# A nanobody against a Bacteroidota DUF5606 protein

The starting design is this nanobody: QVQLVESGGGLVQAGGSLRLSCAASGRSASRLTMGWFRRAPGKEREFVATIFWSIGVTFYTDSVKGRFTISRDHAKNTVSLQMNSLRPEDTAVYYCAAAFPFKSPDDEKNVDYWGQGTRVTVSA

Its target is a DUF5606 domain-containing protein from Bacteroidota: MDLSGVLAVSGKPGLYKMVAQNKNGLIVEEMMGDKRFPVYSTHQISALEEISIYTYEEDVPLVEVFEKMHKVLNGELAMSPKSSKNELMSFFEKVLPYYHQEQVYPSDVKKVIQWYNLFHKQGLLKFDDKKEEESPVEAKTDTGEDISEK

Modelled complex:
């Protein structure tokens, strides 16, 4: 999955791609359509590639969060972003057990879930054509692995 | 957590140029959206410029468009402000600003980290 150039625009449904920037603003285009709009202020956009979720350990890029969500959900849609705060945050803890509880707000989790469901409905959640994820099975997952430490 | 250190301020004659630099350090500094604010004597701090590092998109306050250029060296977590055609009204303390994910530092209320500021004085 590649988030390069993917934008969310406040007050508009769907996702957008950057087309051009001129001196007066940014031109964006619907990802699943052909309509273009000018955007004149940074508070109107979120560049999804730049987003990471804070944790107590390593911060996690949004694309990796989506991949983890997809695994937890067995490839299904996530819950409604209108779910209770407790439901949202309990789910998010399963996705990122060490998420930074003082820096990640319920509103951030709602946005992540909204975007996940949008990508899912568009058929854009394509992480693993089983290229990289499968090879690891031999590595660690199952057996006793490597207690190889001595 | 994150520290922002500005440099490059100084005294310059009107029409001159200065380049400000801000190095970000600390955990996840490379993921923050960074920008510049300034505070002129007797005035409130105002937004100057910001850059979205992944797509290279820049935004400026109107009074500096065409004269100031923001850029980012992503590998060094450094944002720079090239200030050309300086005017006495550009005299201010310039602050590096950074915001957590999901925010943009074009509004002072969104800024999570501030530098100490670097003084720019433009003489007539």
């Amino acid at each position: 999955m590649d988030l390069s150039g993917v934008l969310a625009v406040s007050g508009k449904p769907g996702l957008y791609k950057m087309v051009a920037q001129n001196k007066n603003g940014l031109i964006v285009e619907e990802m699943m359509g052909d309509k273009r709009f000018p955007v004149y202020s940074t508070h109107q956009i979120s560049a999804l590639e730049e987003i990471s979720i804070y944790t107590y350990e390593e911060d996690v890029p949004l694309v990796e969060v989506f991949e983890k969500m997809h695994k937890v959900l067995n490839g299904e849609l996530a819950m409604s972003p209108k779910s209770s705060k407790n439901e949202l945050m309990s789910f998010f803890e399963k996705v990122l057990p060490y998420y930074h509880q003082e820096q990640v707000y319920p509103s951030d989790v709602k946005k992540v879930i909204q975007w996940y469901n949008l990508f899912h409905k568009q058929g854009l959640l394509k992480f693993d054509d089983k290229k990289e994820e499968e090879s690891p099975v031999e590595a660690k997952t199952d057996t006793g692995e490597d207690i190889s430490e001595k | 957590q994150v520290q922002l250190v500005e440099s490059g301020g100084g005294l310059v004659q009107a029409g001159g140029s200065l380049r400000l630099s801000c190095a970000a350090s600390g955990r996840s500094a490379s993921r923050l959206t960074m920008g510049w604010f300034r505070r002129a004597p007797g005035k409130e701090r105002e937004f100057v410029a910001t850059i979205f590092w992944s797509i290279g998109v820049t935004f400026y306050t109107d009074s500096v468009k065409g004269r100031f250029t923001i850029s980012r060296d992503h590998a060094k977590n450094t944002v720079s402000l090239q200030m050309n055609s300086l005017r006495p009204e550009d005299t201010a303390v310039y602050y590096c600003a950074a915001a957590f994910p999901f925010k943009s530092p074009d509004d002072e209320k969104n800024v999570d980290y501030w530098g100490q500021g670097t003084r720019v004085t433009v003489s007539a």

All three binding loops meet the target. In CDR1, R27, S28 and R31 lie along target residues between E49 and P61. In CDR2, F52, W53 and S54 gather around target E50, while F59 covers target Y40, S41, T42 and I45. CDR3 sets F102 into a largely hydrophobic patch and D106 beside target T42 and H43.

Numbering is sequential along each chain and follows no antibody scheme. Structures and outcomes alike come from computation, not experiment. Each variant is built on and compared with the working design, the best so far.

## F59V

Swapping F59 in CDR2 for valine is predicted to be deleterious. The phenyl ring lies across target Y40, S41, T42 and I45, a surface that valine is probably too short to cover. The variant cannot be placed reliably, so its own contacts are unknown.

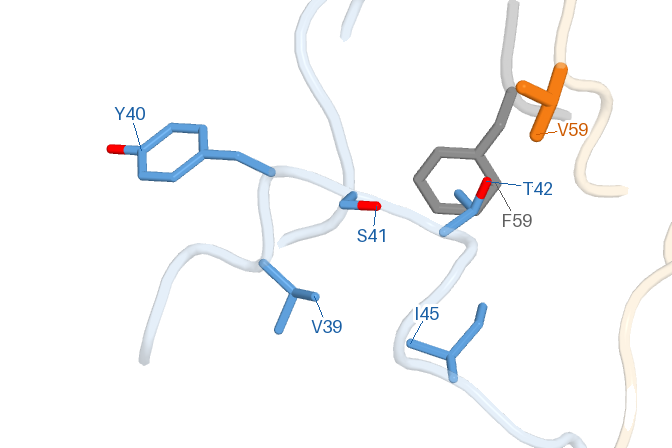
F59V beside target Y40, S41, T42 and I45, with the old side chain gray, the new one orange and target residues blue. Here and below, any dashes link polar atoms that lie close in one sampled model; the text follows the consensus of the predictions, so the two can differ.

## T33Y

With T33Y in CDR1, the nanobody is predicted to bind more weakly. Threonine only grazes target E50, and the tyrosine variant has no trustworthy bound structure. Crowding is a plausible cause: light contact need not mean room for a ring.

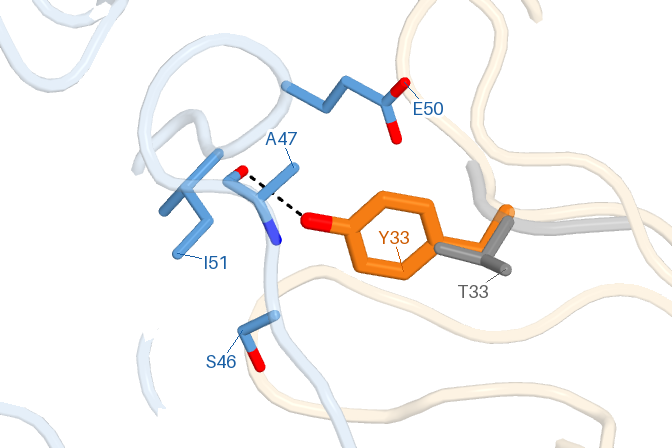
T33Y near target S46, A47, E50 and I51.

## F100I and D106S

Together, the CDR3 swaps F100I and D106S are predicted to be neutral. Isoleucine keeps the packing against target Y54 but loses target Q103. Serine trades aspartate's hydrogen bonds with target T42 and H43 for one to the target S41 backbone.

Elsewhere, CDR2 loses its packing against target T42, while hydrogen bonds form to target Q44, S46 and E50. Gains and losses may cancel, and neither swap is kept.

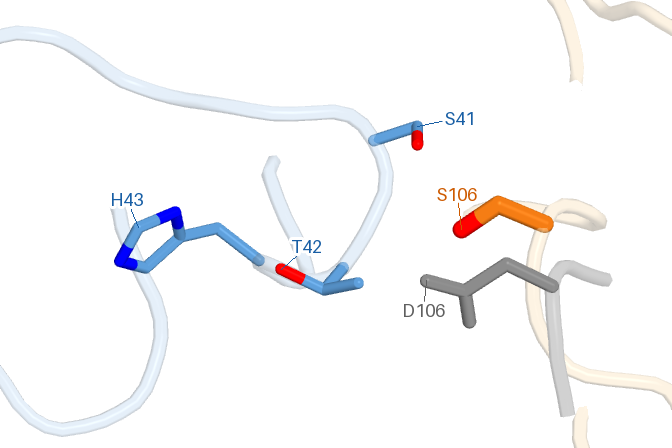
D106S beside target S41, T42 and H43.

## R31V and F102N

Combining R31V in CDR1 with F102N in CDR3 is predicted to be strongly deleterious. R31 hydrogen-bonds to target S52 and the E49 backbone, which valine's side chain cannot do. F102 nestles among target I51, I53, D108, K111, V112 and W115, surroundings that should suit a small polar amide poorly. No dependable pose emerges, and either loss could be responsible.

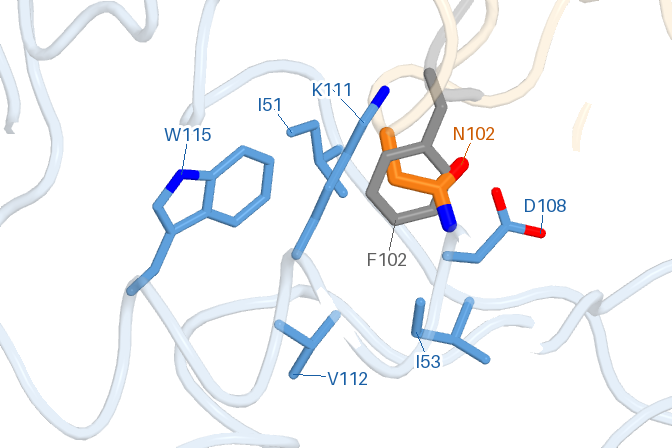
F102N among target I51, I53, V112 and W115.

## T33Y and V57L

A variant pairing T33Y with the CDR2 swap V57L is predicted to bind more weakly. Valine rests against target Q21 and L26, but where the new side chains sit is uncertain. T33Y is unfavorable alone, so leucine need not be at fault.

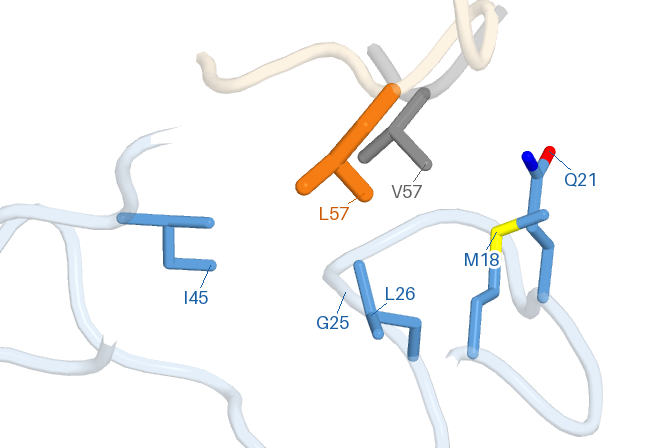
V57L near target M18, Q21 and L26.

## S54G

In CDR2, S54G is predicted to be deleterious. Serine fits against target E49 and E50, hydrogen-bonding to E50 through both backbone and side chain. The variant's placement is unresolved, but glycine removes the hydroxyl and may loosen the loop.

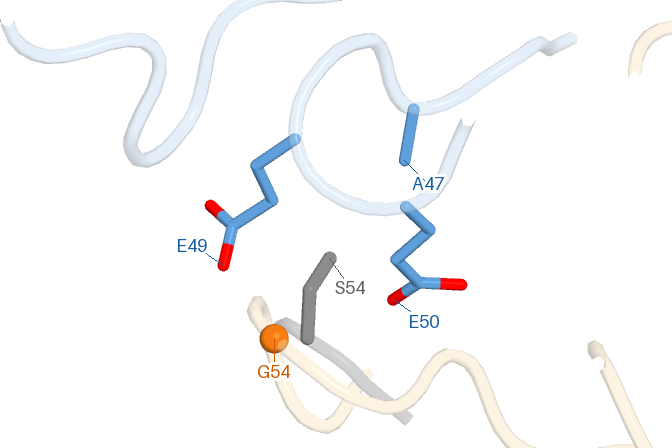
S54G beside target A47, E49 and E50.

## S54P

The S54P variant is predicted to bind far more weakly. Proline lacks both the hydroxyl and the backbone NH that serine can offer target E50, and it restricts the loop's shape. That could explain why it fares worse than glycine, though there is no reliable structure to check.

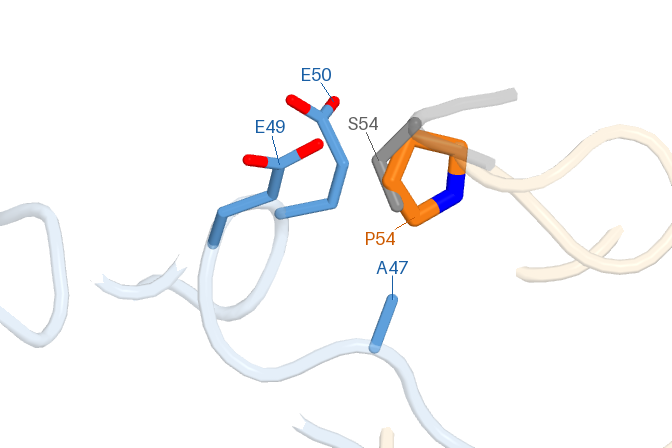
S54P beside target A47, E49 and E50.

## F59T

Weaker binding is predicted for F59T. As with valine, the complex cannot be modelled with confidence. Both replacements are short and branched, one polar and one not, which suggests that the target surface around Y40 and I45 needs the ring's breadth.

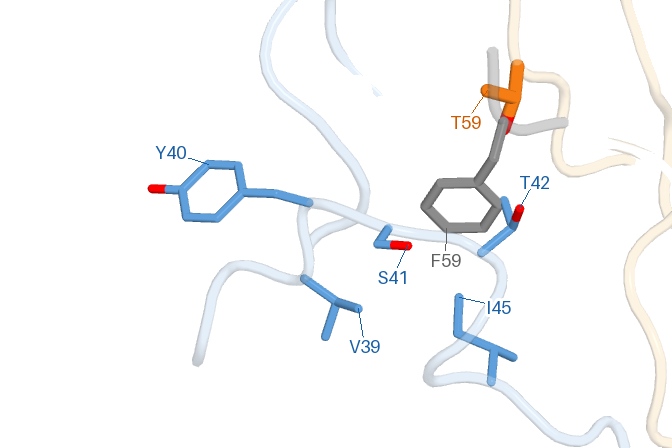
F59T near target Y40, S41, T42 and I45.

## D106Q

The CDR3 swap D106Q is predicted to be beneficial, and it enters the working design. Aspartate engages target T42 and H43, whereas glutamine hydrogen-bonds to the backbone of target S41, H43 and I45 and leans on Q44. Its longer reach and its amide, both donor and acceptor, probably suit this exposed backbone better than aspartate or serine does.

CDR2 gives up its packing against target T42. Meanwhile binder T33 gains a hydrogen bond to target E50, and the backbone of framework Y60 gains one to target S41.

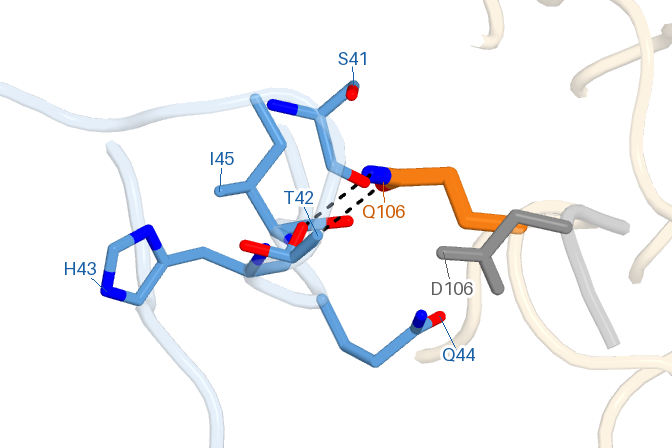
D106Q along target S41, T42, H43, Q44 and I45.

## S54K and V57N

Made together in CDR2, S54K and V57N are predicted to weaken binding greatly. Lysine might seem a match for acidic target E49 and E50, but it probably cannot reproduce serine's close fit. Asparagine puts a polar group where valine meets target L26. The pose is uncertain, and the two effects cannot be separated.

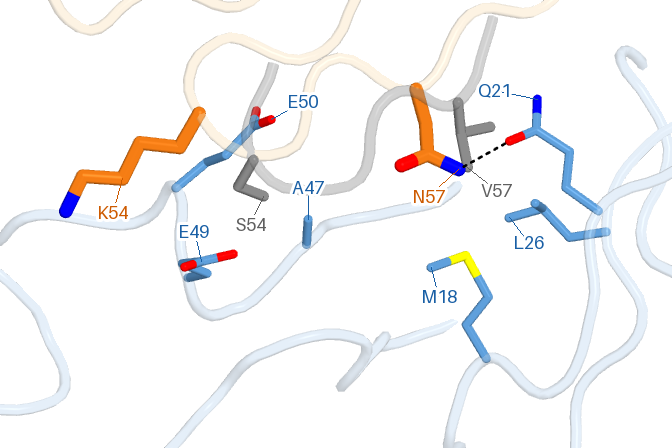
S54K and V57N with target Q21, L26, E49 and E50.

## R27P and S104F

The pairing of R27P in CDR1 and S104F in CDR3 is predicted to be deleterious. Proline makes no lasting contact, forfeiting arginine's salt bridge to target D59, packing against Y54 and hydrogen bonds to the T55 and E57 backbone. Phenylalanine replaces serine's hydrogen bond to the target I45 backbone with packing against target A8 to S10 and Q44 to S46. The added packing apparently fails to offset the losses, though neither swap is tested alone.

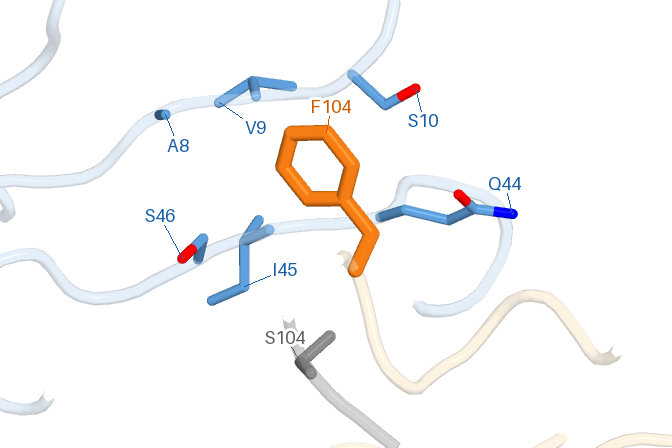
S104F with target A8, V9, S10, Q44, I45 and S46.

## G56N and D107T

With G56N in CDR2 and D107T in CDR3, the nanobody is predicted to bind more tightly, and both swaps are carried forward. Before and after, position 56 only brushes target Q21, as position 107 does target Q44. Binder P101 gains packing against target I51, while binder R31 loses its hydrogen bond to the target E49 backbone. These contacts neither explain the gain nor assign it to one swap.

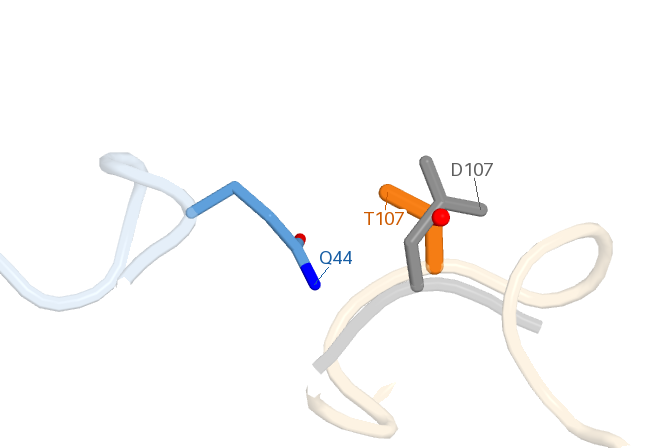
D107T near target Q44.

## D112A

D112A, in CDR3, is predicted to be beneficial and joins the working design. Neither residue touches the target consistently, so the effect is presumably indirect, perhaps through loop shape or reduced negative charge near an acidic target.

Binder W53 and I55 gain packing against target E49 and G5, respectively. Binder R31 recovers its bond to the target E49 backbone but leaves target S52, and binder P101 loses target I51.

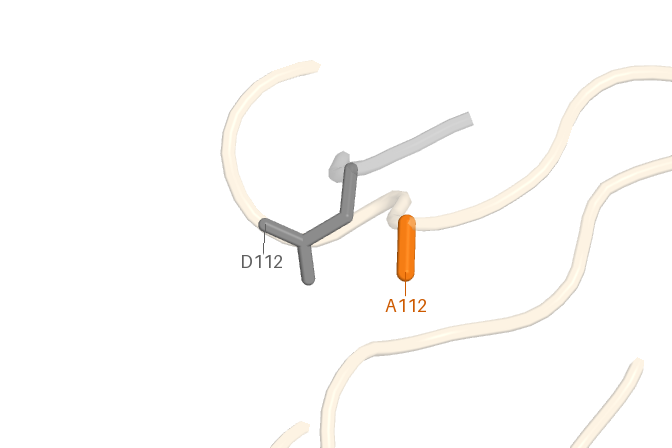
D112A, with no target residue close enough to be drawn.

## T107Q

The swap T107Q is predicted to be neutral. Glutamine settles against target Q44, which threonine hardly reaches, but firmer contact at this CDR3 position seems to add little. Threonine stays.

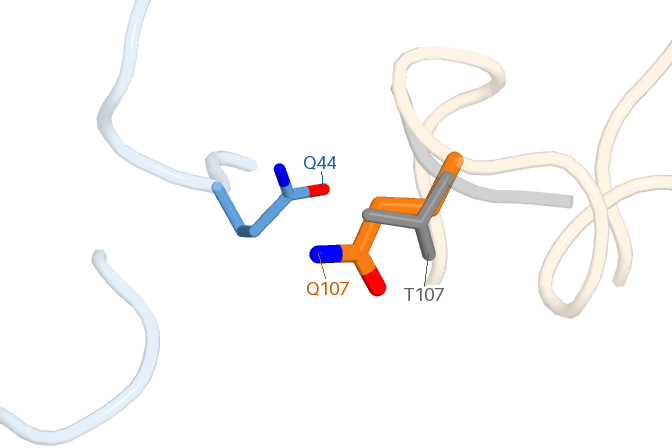
T107Q near target Q44.

## V57I

Predicted binding is essentially unchanged by V57I, so valine is retained. Isoleucine extends the packing from target L26 to M18 and Q21, while binder I55 loses contact with target G5. The site appears to tolerate a slightly larger aliphatic group without rewarding it.

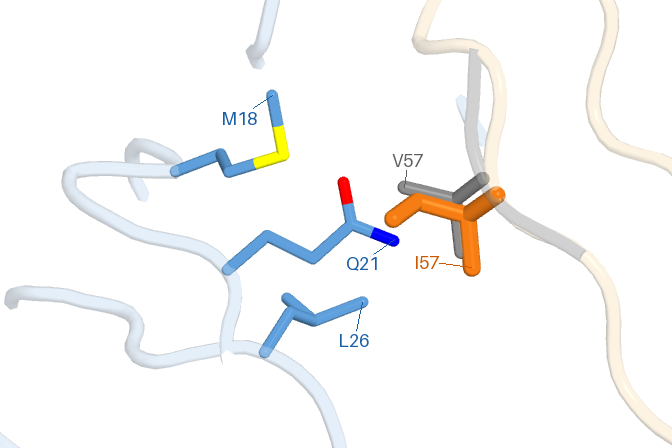
V57I with target M18, Q21 and L26.

## P101Y

The CDR3 variant P101Y is predicted to bind more weakly. Tyrosine keeps proline's contact with target Y54, adds target S52 and hydrogen-bonds to target D59. However, binder F102 loses its packing against target K111, and binder W53 against target E49. Proline's rigidity may help position F102, and that may matter more than the new contacts.

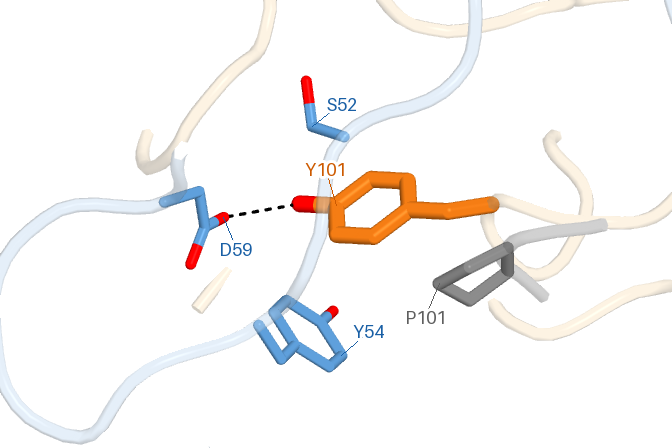
P101Y beside target S52, Y54 and D59.

## F52I

In CDR2, F52I is predicted to be strongly deleterious. Both side chains lie against target I45, so the direct contact does not explain the drop. Farther off, binder R31 regains its bond to target S52, but binder W53, Y60 and F102 lose contacts with target E49, S41 and K111, respectively. The ring may therefore brace the surrounding loops.

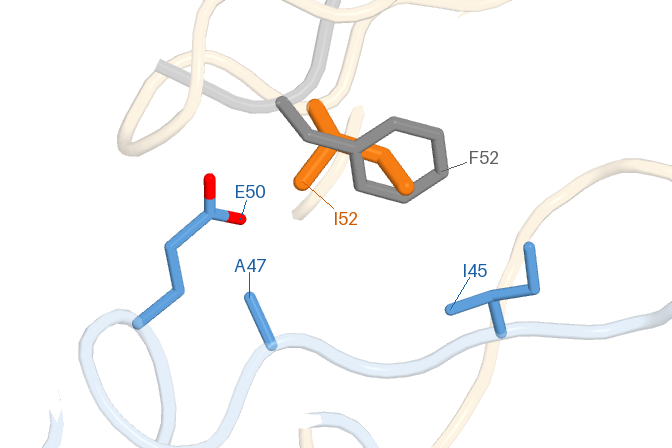
F52I near target I45, A47 and E50.

## The final design

The best design in the series carries G56N, D106Q, D107T and D112A, and is predicted to bind far more tightly than the start.

Its sequence is: QVQLVESGGGLVQAGGSLRLSCAASGRSASRLTMGWFRRAPGKEREFVATIFWSINVTFYTDSVKGRFTISRDHAKNTVSLQMNSLRPEDTAVYYCAAAFPFKSPQTEKNVAYWGQGTRVTVSA

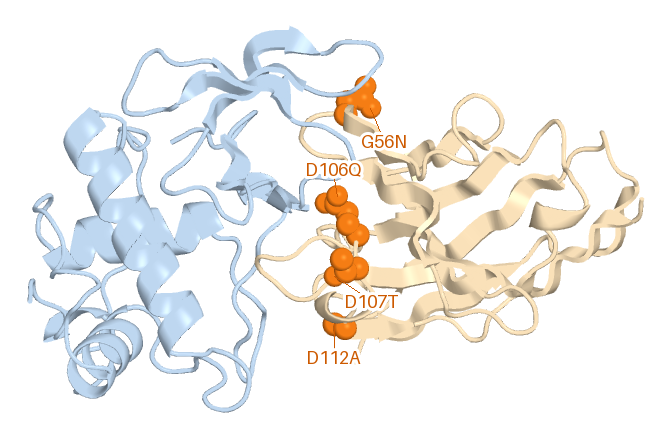
The whole final complex, with the target pale blue, the binder pale orange and side chains that differ from the start as orange spheres.

## What this target wants from a binder

The predictions favor aromatic rings at binder positions 52 and 59, both against target I45, and a small hydrogen-bonding serine at 54, facing target E50. At 106 they prefer glutamine, whose amide reaches the target backbone from S41 to I45. They also support keeping binder F102 in its hydrophobic patch and the CDR1 arginines at 27 and 31, although that evidence comes from paired swaps.

Around this core, the favored binder has threonine at 33, valine or isoleucine at 57, proline at 101 and alanine rather than aspartate at 112. Its N56 and T107 are supported only as a pair.

The predictions argue against shrinking the rings, placing tyrosine at 33 or 101, and putting glycine or proline at 54. Extra contact alone is a poor guide on this target, especially when it costs interactions already in place.